# Substitutions in a nanobody against a Pseudomonadota replication protein

The target is a replication protein from Pseudomonadota: MRDYAKVSPRFWLGETGRELRKAGAEAQVVAFYLMTSPHANMLGLYYLPVLYLAHETGLGLEGASKGLKRAVEAGFCSYDHDAEMVWVHEMAAWQVGETLKPGDNRCAGVRNEYASLPENAFLSAFYDRYKTDFHLDVEAE

The starting nanobody, numbered sequentially along its chain, is: QVQLQESGGGLVQAGGSLRLSCAASGSTFSVNIMTWYRQAPGKQREWVATMVGGGRTYYASSVEGRFTLSRDNAKNTVYLQMNSLKPEDTAVYYCNLIADSREYWGQGTQVTVSS

Predicted complex (target, then binder):
Amino acid sequence: MRDYAKVSPRFWLGETGRELRKAGAEAQVVAFYLMTSPHANMLGLYYLPVLYLAHETGLGLEGASKGLKRAVEAGFCSYDHDAEMVWVHEMAAWQVGETLKPGDNRCAGVRNEYASLPENAFLSAFYDRYKTDFHLDVEAE
Amino acid sequence: QVQLQESGGGLVQAGGSLRLSCAASGSTFSVNIMTWYRQAPGKQREWVATMVGGGRTYYASSVEGRFTLSRDNAKNTVYLQMNSLKPEDTAVYYCNLIADSREYWGQGTQVTVSS
């Protein structure tokens, strides 16, 4: 579990923050929880049953489900109901960095974390989004 | 049952433009992940561009600045506007949809860019 999560104050001022305000308070609570969840990893693609979300936010199942649906509609995240996996689309960029040099030690860490992920619908989309930034296609020596 | 239909492919001279369409039935793009891939003969399938829910887009570096994703929610259709086409853009273009934990593929549309 991480000791803290990075959240920029400018989050509230950007496009994502504006879309989440339109989506409502439950969506904003869900989004903030997803960025700071004790279940999250550096990639922002992680196992999170809706019941965990409901309990840990205090929203209850109906409120958490509504908030999650609205956060998805706002473009903040995607959710795989079969695998119970959430993908916060930009979280890897926030936590790791927007672009890494090929020799950066963090590239191996990202590749290892990605390789350890459970089967889910977002593996290819995550790879496509971050392949260049994190050099995900580099063969391990 | 979700079905995807690509259209808009064809033959074009280098420097020209085409607009590909991917129309979905049985689901909507507004809350799903829609991706264009392409595959040239004898090569691996290559990622081109992705639109996530809410309409945020991402592009492969080889096409960034030349290709633009857009959508028409009323028609449940996503478009790939391809400008400044090069012979290396020649491929079969496939639309892919991730919806409700499932992945769906279209049949593909041929794009041929002549020099």
């Amino acid at each position: 579990m991480r000791d803290y999560a990075k959240v920029s104050p400018r989050f509230w001022l950007g496009e994502t923050g504006r879309e989440l305000r339109k989506a409502g308070a439950e969506a904003q609570v869900v989004a903030f929880y997803l960025m700071t969840s004790p279940h999250a990893n550096m990639l922002g693609l992680y196992y999170l049953p809706v019941l965990y979300l409901a309990h840990e936010t205090g929203l209850g199942l109906e409120g958490a489900s509504k908030g999650l649906k609205r956060a998805v509609e706002a473009g903040f995240c995607s959710y795989d109901h079969d695998a119970e996996m959430v993908w916060v689309h930009e979280m890897a960029a926030w936590q790791v960095g927007e672009t890494l040099k090929p020799g950066d030690n963090r590239c191996a860490g990202v590749r290892n974390e990605y390789a350890s992920l459970p089967e889910n619908a977002f593996l290819s989309a995550f790879y496509d989004r971050y392949k260049t930034d994190f050099h995900l296609d580099v063969e391990a020596e | 049952q979700v079905q995807l239909q690509e259209s808009g492919g064809g033959l074009v001279q280098a420097g020209g433009s085409l607009r590909l369409s991917c129309a979905a039935s049985g689901s909507t793009f507004s809350v799903n992940i829609m991706t264009w891939y392409r595959q040239a003969p004898g090569k691996q399938r290559e990622w081109v561009a992705t639109m996530v829910g809410g309409g945020r887009t991402y592009y492969a570096s080889s096409v960034e600045g030349r290709f633009t994703l857009s959508r028409d929610n009323a028609k449940n259709t996503v478009y790939l506007q391809m400008n400044s086409l090069k012979p290396e853009d020649t491929a079969v273009y496939y639309c892919n949809l991730i919806a409700d934990s499932r992945e769906y593929w279209g049949q593909g549309t041929q794009v041929t860019v002549s020099s």

Every structure and effect described here comes from computational prediction, not from measurement.

## V31N and I98T

The sequence containing V31N and I98T is predicted to bind more tightly than the starting design. In the binder's CDR1 loop, Val31 rests against target Val72 and Glu73, while Asn31 keeps only Glu73. In CDR3, Ile98 meets target Ala121, and the smaller Thr98 adds Phe122. Binder Val52 also gains contact with target Trp87.

A polar amide may suit the charged Glu73 better than valine does, but the two substitutions cannot be credited separately. Both are kept, and this candidate becomes the reference, the best design so far.

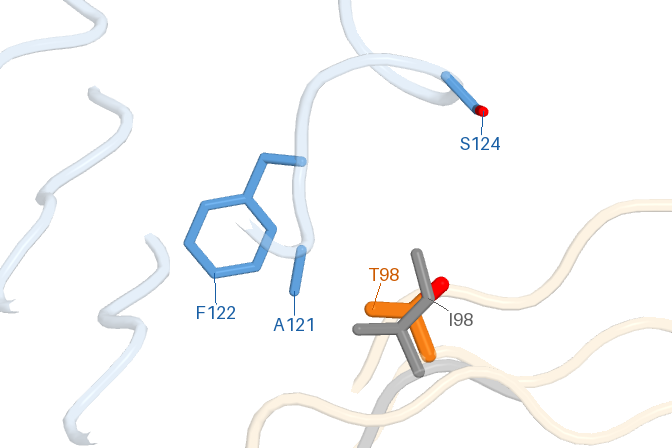
I98T beside target Ala121, Phe122 and Ser124, with the old side chain gray, the new one orange and target residues blue. These views use one predicted model apiece and draw its polar contacts as dashes; the description keeps to bonds found in a majority of the models.

## N31S and I33V

The predicted outcome of N31S with I33V is a large loss of target engagement. Ser31 only grazes target Val72 and Glu73. Also in CDR1, Ile33 lies against a hydrophobic patch of target Trp87, Phe122 and Ala125, of which Val33 reaches only Phe122. Elsewhere, binder Tyr37 loses its packing against target Asp128, and binder Ser101 its hydrogen bond to the backbone of target Asp82. Shortening both side chains may loosen the wider fit, and neither is kept.

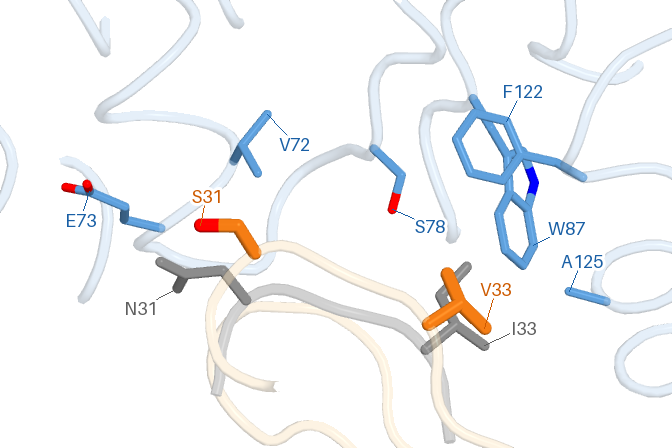
N31S and I33V with target Val72, Glu73, Trp87, Phe122 and Ala125.

## G53Y

Swapping in G53Y is expected to leave the nanobody a much weaker binder. Gly53 in CDR2 lightly brushes target Gly75 and His89, whereas Tyr53 leans on target Glu73. Binder Asn31 trades its own Glu73 contact for a hydrogen bond to the backbone of target Tyr79, and binder Val52 loses target Trp87. The ring seems to gain its contact at its neighbours' expense, so Gly53 stays.

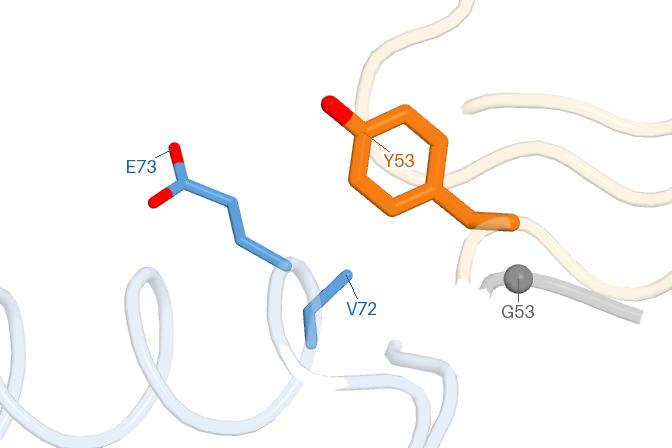
G53Y beside target Val72 and Glu73.

## I33V

I33V alone makes predicted binding much weaker. Val33 again holds target Phe122 but loses Trp87 and Ala125. Valine is only one carbon smaller than isoleucine, yet that reach appears necessary to span the patch. Even a conservative substitution can be costly, and the reference retains Ile33.

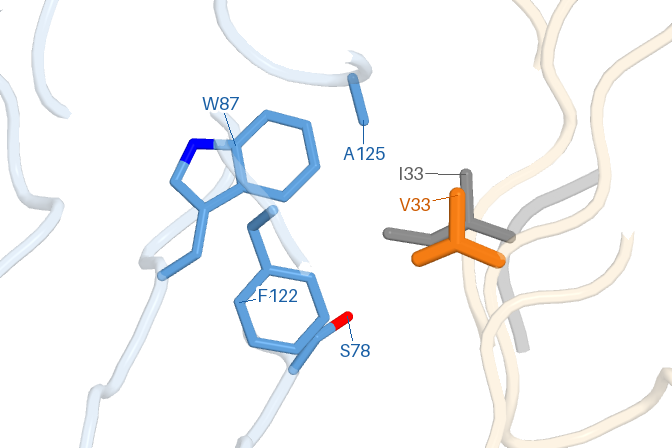
I33V among target Ser78, Trp87, Phe122 and Ala125.

## E103Q

The sequence containing E103Q is predicted to bind the target more tightly. Glu103 in CDR3 sits at the edge of contact with target Ala121 and Ser124. Gln103 forms hydrogen bonds to both, reaching Ala121 through its backbone.

The side chains are nearly the same size, but glutamine's neutral amide can donate hydrogen bonds, whereas a charged carboxylate only accepts them. This probably suits a site offering a backbone carbonyl. E103Q joins V31N and I98T in the new reference.

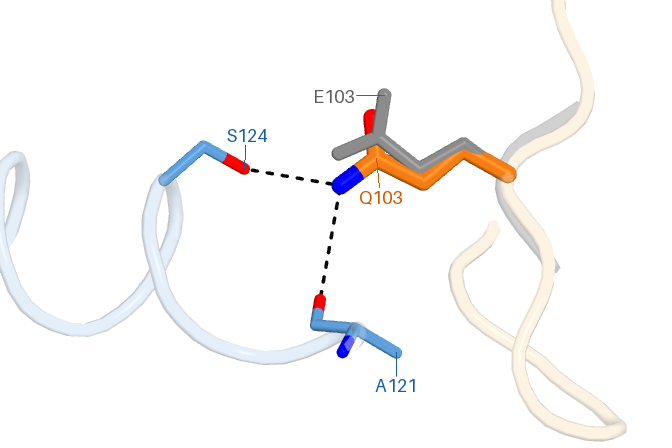
E103Q beside target Ala121 and Ser124.

## V52Y and G54R

The computed outcome of V52Y with G54R is a large loss of binding. In the reference's CDR2, Val52 sits against target His89, and Gly54 skims target Glu73 and Gly75. The candidate cannot be placed reliably on the target, so its contacts are unknown. Two bulky side chains may crowd a loop that already lies close to the surface. Both are dropped.

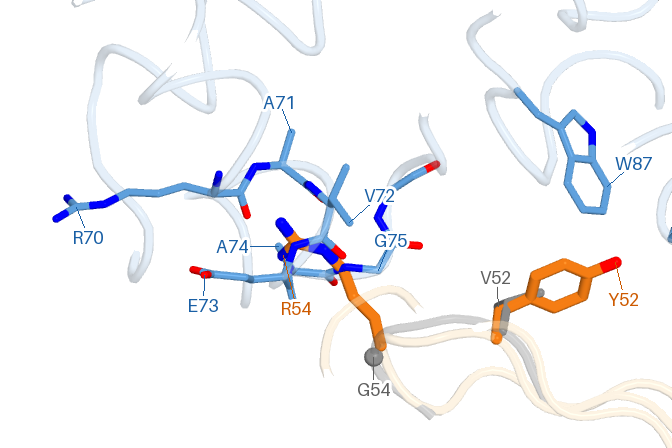
V52Y and G54R laid onto the reference pose, near target Glu73, Gly75, Phe76 and Trp87.

## S101H and R102I

Swapping in S101H and R102I is expected to give a far weaker binder. Ser101 in CDR3 hydrogen-bonds to target Asp80 and to the backbone of His81 and Asp82, while binder Arg102 hardly meets target Ala121. No dependable pose emerges for the candidate. Histidine may not fit where the small hydroxyl does, though losing the arginine could also matter. The reference stands.

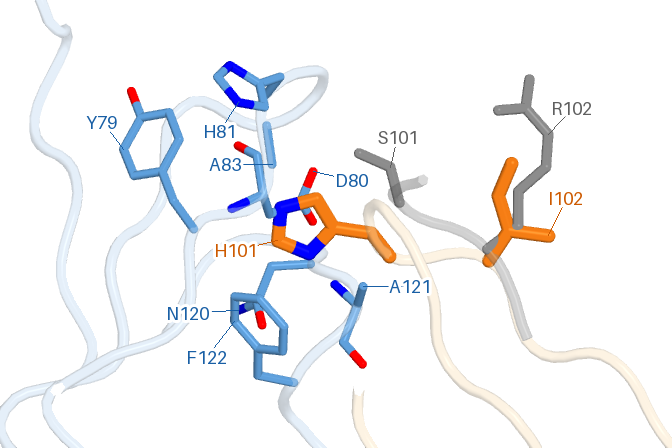
S101H and R102I laid onto the reference pose, near target Asp80, His81 and Ala121.

## G54N

G54N makes modelled binding much weaker. Binder Gly54 has only marginal contact with target Glu73 and Gly75, and the candidate's placement is uncertain, so contacts do not explain the loss. Glycine may give CDR2 the clearance or backbone shape it needs, which would also fit the earlier result involving G54R. Gly54 is retained.

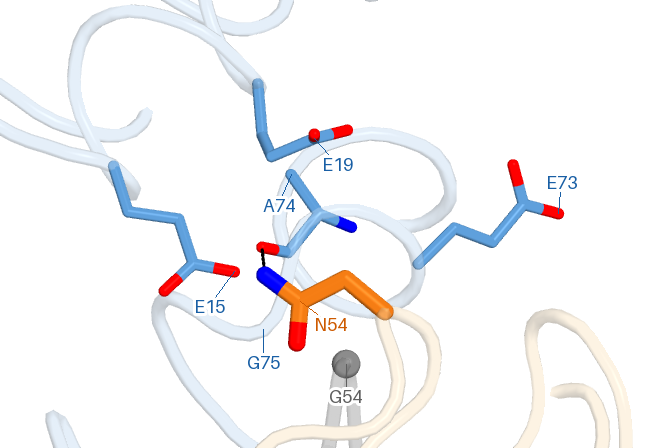
G54N with target Glu15, Glu19, Glu73, Ala74 and Gly75.

## R56H and S101V

The sequence containing R56H and S101V is predicted to bind far more loosely. Arg56 in CDR2 hydrogen-bonds to target Thr16 and lies against Glu90. Histidine is shorter and mostly uncharged, while valine lacks the hydroxyl of binder Ser101. Either could remove a polar anchor, but without a trustworthy pose this remains an inference. Neither is carried forward.

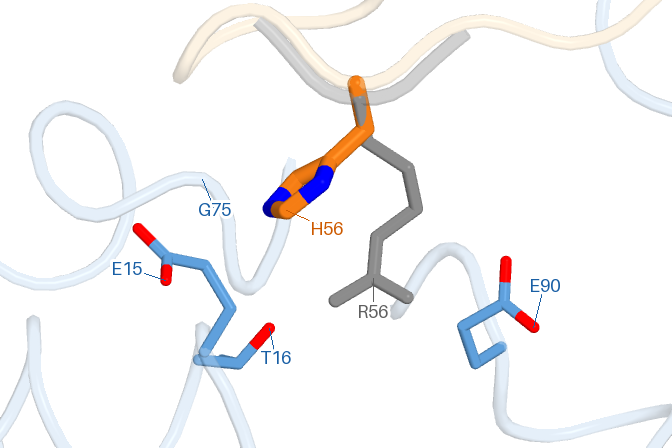
R56H laid onto the reference pose, near target Glu15, Thr16 and Glu90.

## I33S and S101K

For target engagement, the predicted outcome of I33S with S101K is a steep loss. Serine offers little to the hydrophobic patch that binder Ile33 covers. Lysine might seem a good partner for target Asp80 and Asp82, but is probably too long to reproduce the close hydrogen bonds of binder Ser101. The candidate has no convincing placement, the two effects cannot be separated, and the reference is unchanged.

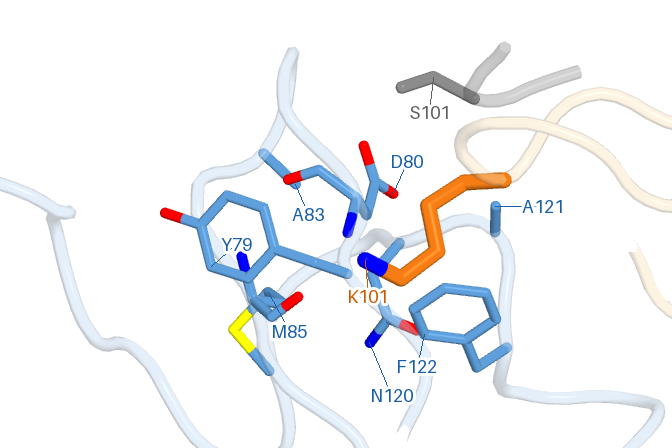
S101K laid onto the reference pose, near target Tyr79, Asp80, Ala83 and Met85.

## T35Y and Q103T

Swapping in T35Y and Q103T is expected to weaken binding greatly. Thr35 in CDR1 only just reaches target Asp128, and a tyrosine ring may not fit there. Threonine at binder position 103 is probably too short to keep glutamine's hydrogen bonds to target Ala121 and Ser124. The modelled complex is too uncertain to confirm either idea, and both substitutions are discarded.

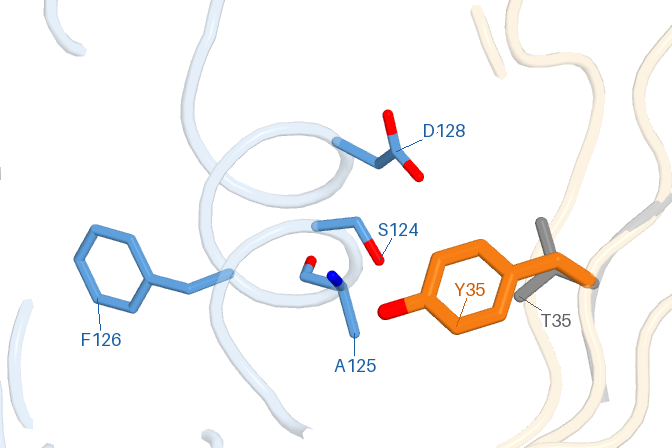
T35Y laid onto the reference pose, near target Ser124, Ala125, Phe126 and Asp128.

## R56L and S101M

Together, R56L and S101M make predicted binding much weaker. Both put hydrophobic side chains where the reference makes hydrogen bonds, from binder Arg56 to target Thr16 and from binder Ser101 to target Asp80 through Asp82. No reliable pose shows the new contacts, but covering polar groups without giving them partners is generally costly. The reference is kept.

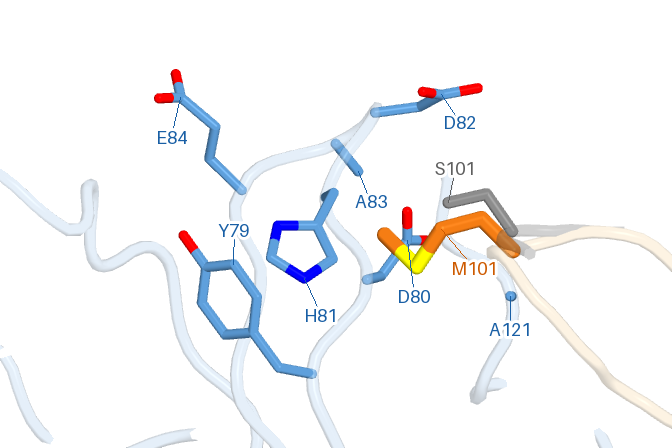
S101M laid onto the reference pose, near target Asp80, His81 and Asp82.

## I33N and S101K

The sequence containing I33N and S101K is computed to bind much more loosely. Asparagine is closer to isoleucine in size than serine is, but would still present a polar group to target Trp87, Phe122 and Ala125. The candidate's position on the target is unresolved. Because Lys101 accompanies both polar replacements of binder Ile33, it could account for much of either loss. The pair is set aside.

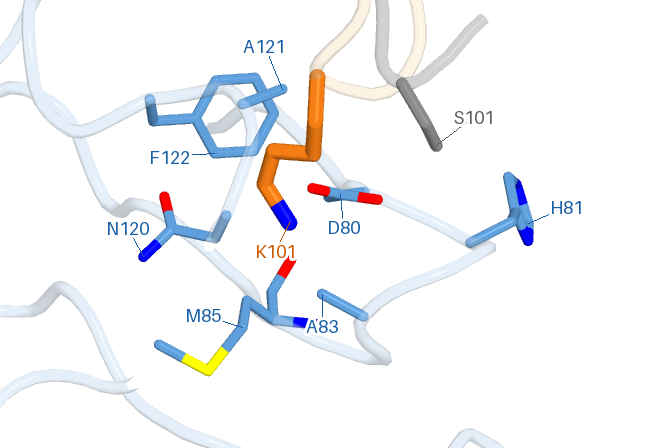
S101K laid onto the reference pose, near target Asp80, His81, Met85 and Phe122.

## N31D and G53F

The modelled outcome of N31D with G53F is a large loss of engagement. Binder Asn31 rests on target Glu73, so aspartate would bring like charges together. Phenylalanine replaces the lightly contacting binder Gly53 with a ring, as the unfavorable G53Y does. Repulsion and crowding are both plausible, though no secure pose distinguishes them. Neither substitution is adopted.

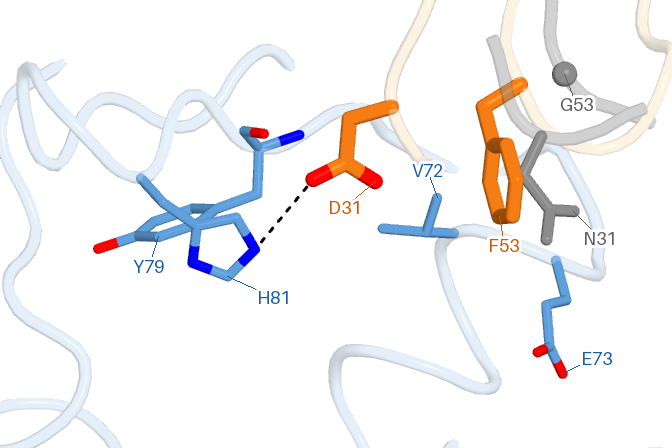
N31D and G53F with target Val72, Glu73, Tyr79 and His81.

## N31S

Swapping in N31S alone is expected to leave a much weaker binder. Where Asn31 sits against target Glu73, Ser31 makes only glancing contact with Val72 and Glu73. Both side chains are neutral and polar, so polarity alone is evidently not enough, and the amide's extra reach may matter. The reference keeps Asn31.

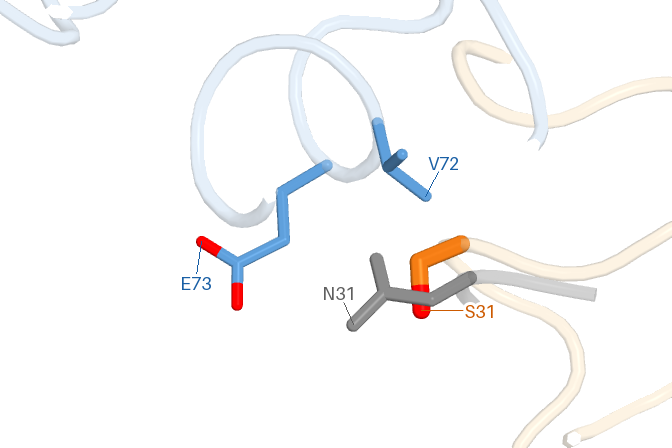
N31S beside target Val72 and Glu73.

## I33Y

I33Y makes predicted binding far weaker. The nanobody adopts a different pose: instead of covering target Trp87, Phe122 and Ala125, Tyr33 meets target His39, Tyr52, His55 and Glu56, with a hydrogen bond to the last. The ring may be too large for the original site. Attractive contacts on another surface need not make a better complex, and Ile33 stays.

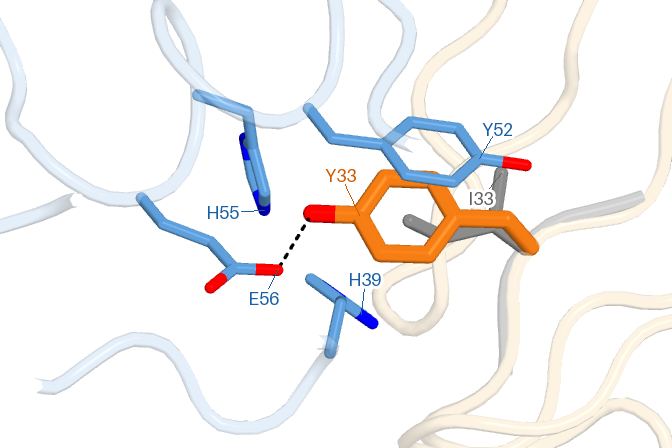
I33Y with the old binder laid onto the new pose, near target His39, Tyr52, His55 and Glu56.

## T35N and Y58P

The sequence containing T35N and Y58P is predicted to bind far more loosely. Tyr58 in CDR2 hydrogen-bonds to target Glu90 and lies against both Glu90 and Arg129. Proline has neither the aromatic ring nor the hydroxyl, and it constrains the backbone. That looks more disruptive than altering binder Thr35's faint contact with target Asp128, but the pose is unreliable and neither substitution is tested alone. The reference holds.

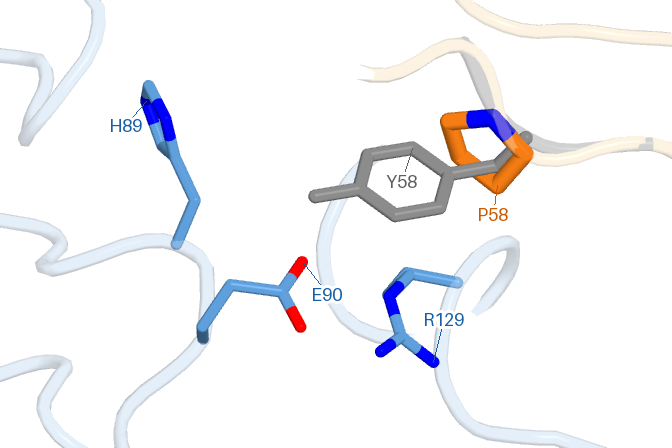
Y58P laid onto the reference pose, near target His89, Glu90 and Arg129.

## The final design: V31N, I98T and E103Q

The best design overall carries V31N, I98T and E103Q. Its interface is modelled with confidence, and it is predicted to bind far better than the starting nanobody.

Its sequence is: QVQLQESGGGLVQAGGSLRLSCAASGSTFSNNIMTWYRQAPGKQREWVATMVGGGRTYYASSVEGRFTLSRDNAKNTVYLQMNSLKPEDTAVYYCNLTADSRQYWGQGTQVTVSS

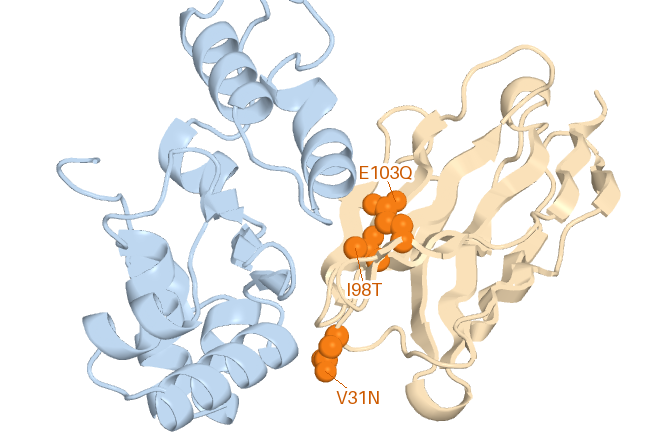
The final complex, with the target pale blue, the binder pale orange and the side chains from V31N, I98T and E103Q as orange spheres.

## What this target wants from a binder

The predictions favor a closely fitted hydrophobic contact surrounded by polar ones. At binder position 33, isoleucine spans target Trp87, Phe122 and Ala125, and both smaller valine and larger tyrosine fare much worse. Neutral amides are preferred at two binder positions: glutamine over glutamate at 103, bonding to target Ala121 and Ser124, and asparagine over serine at 31, against target Glu73. Binder Thr98 meets target Ala121 and Phe122, though its own contribution is not isolated.

The favored design also keeps the binder's small Ser101 hydroxyl at target Asp80 through Asp82, its long, positive Arg56 at target Thr16 and Glu90, and its aromatic Tyr58 at target Glu90 and Arg129. These three are changed only in paired substitutions, so their individual importance is inferred. Binder Val52 rests on target His89, and the untested framework residues Tyr37 and Trp47 hold target Asp128.

The predictions argue against adding bulk at binder Gly53 or Gly54, resizing Ile33, shortening Asn31, or trading hydrogen-bonding side chains for hydrophobic or poorly sized ones.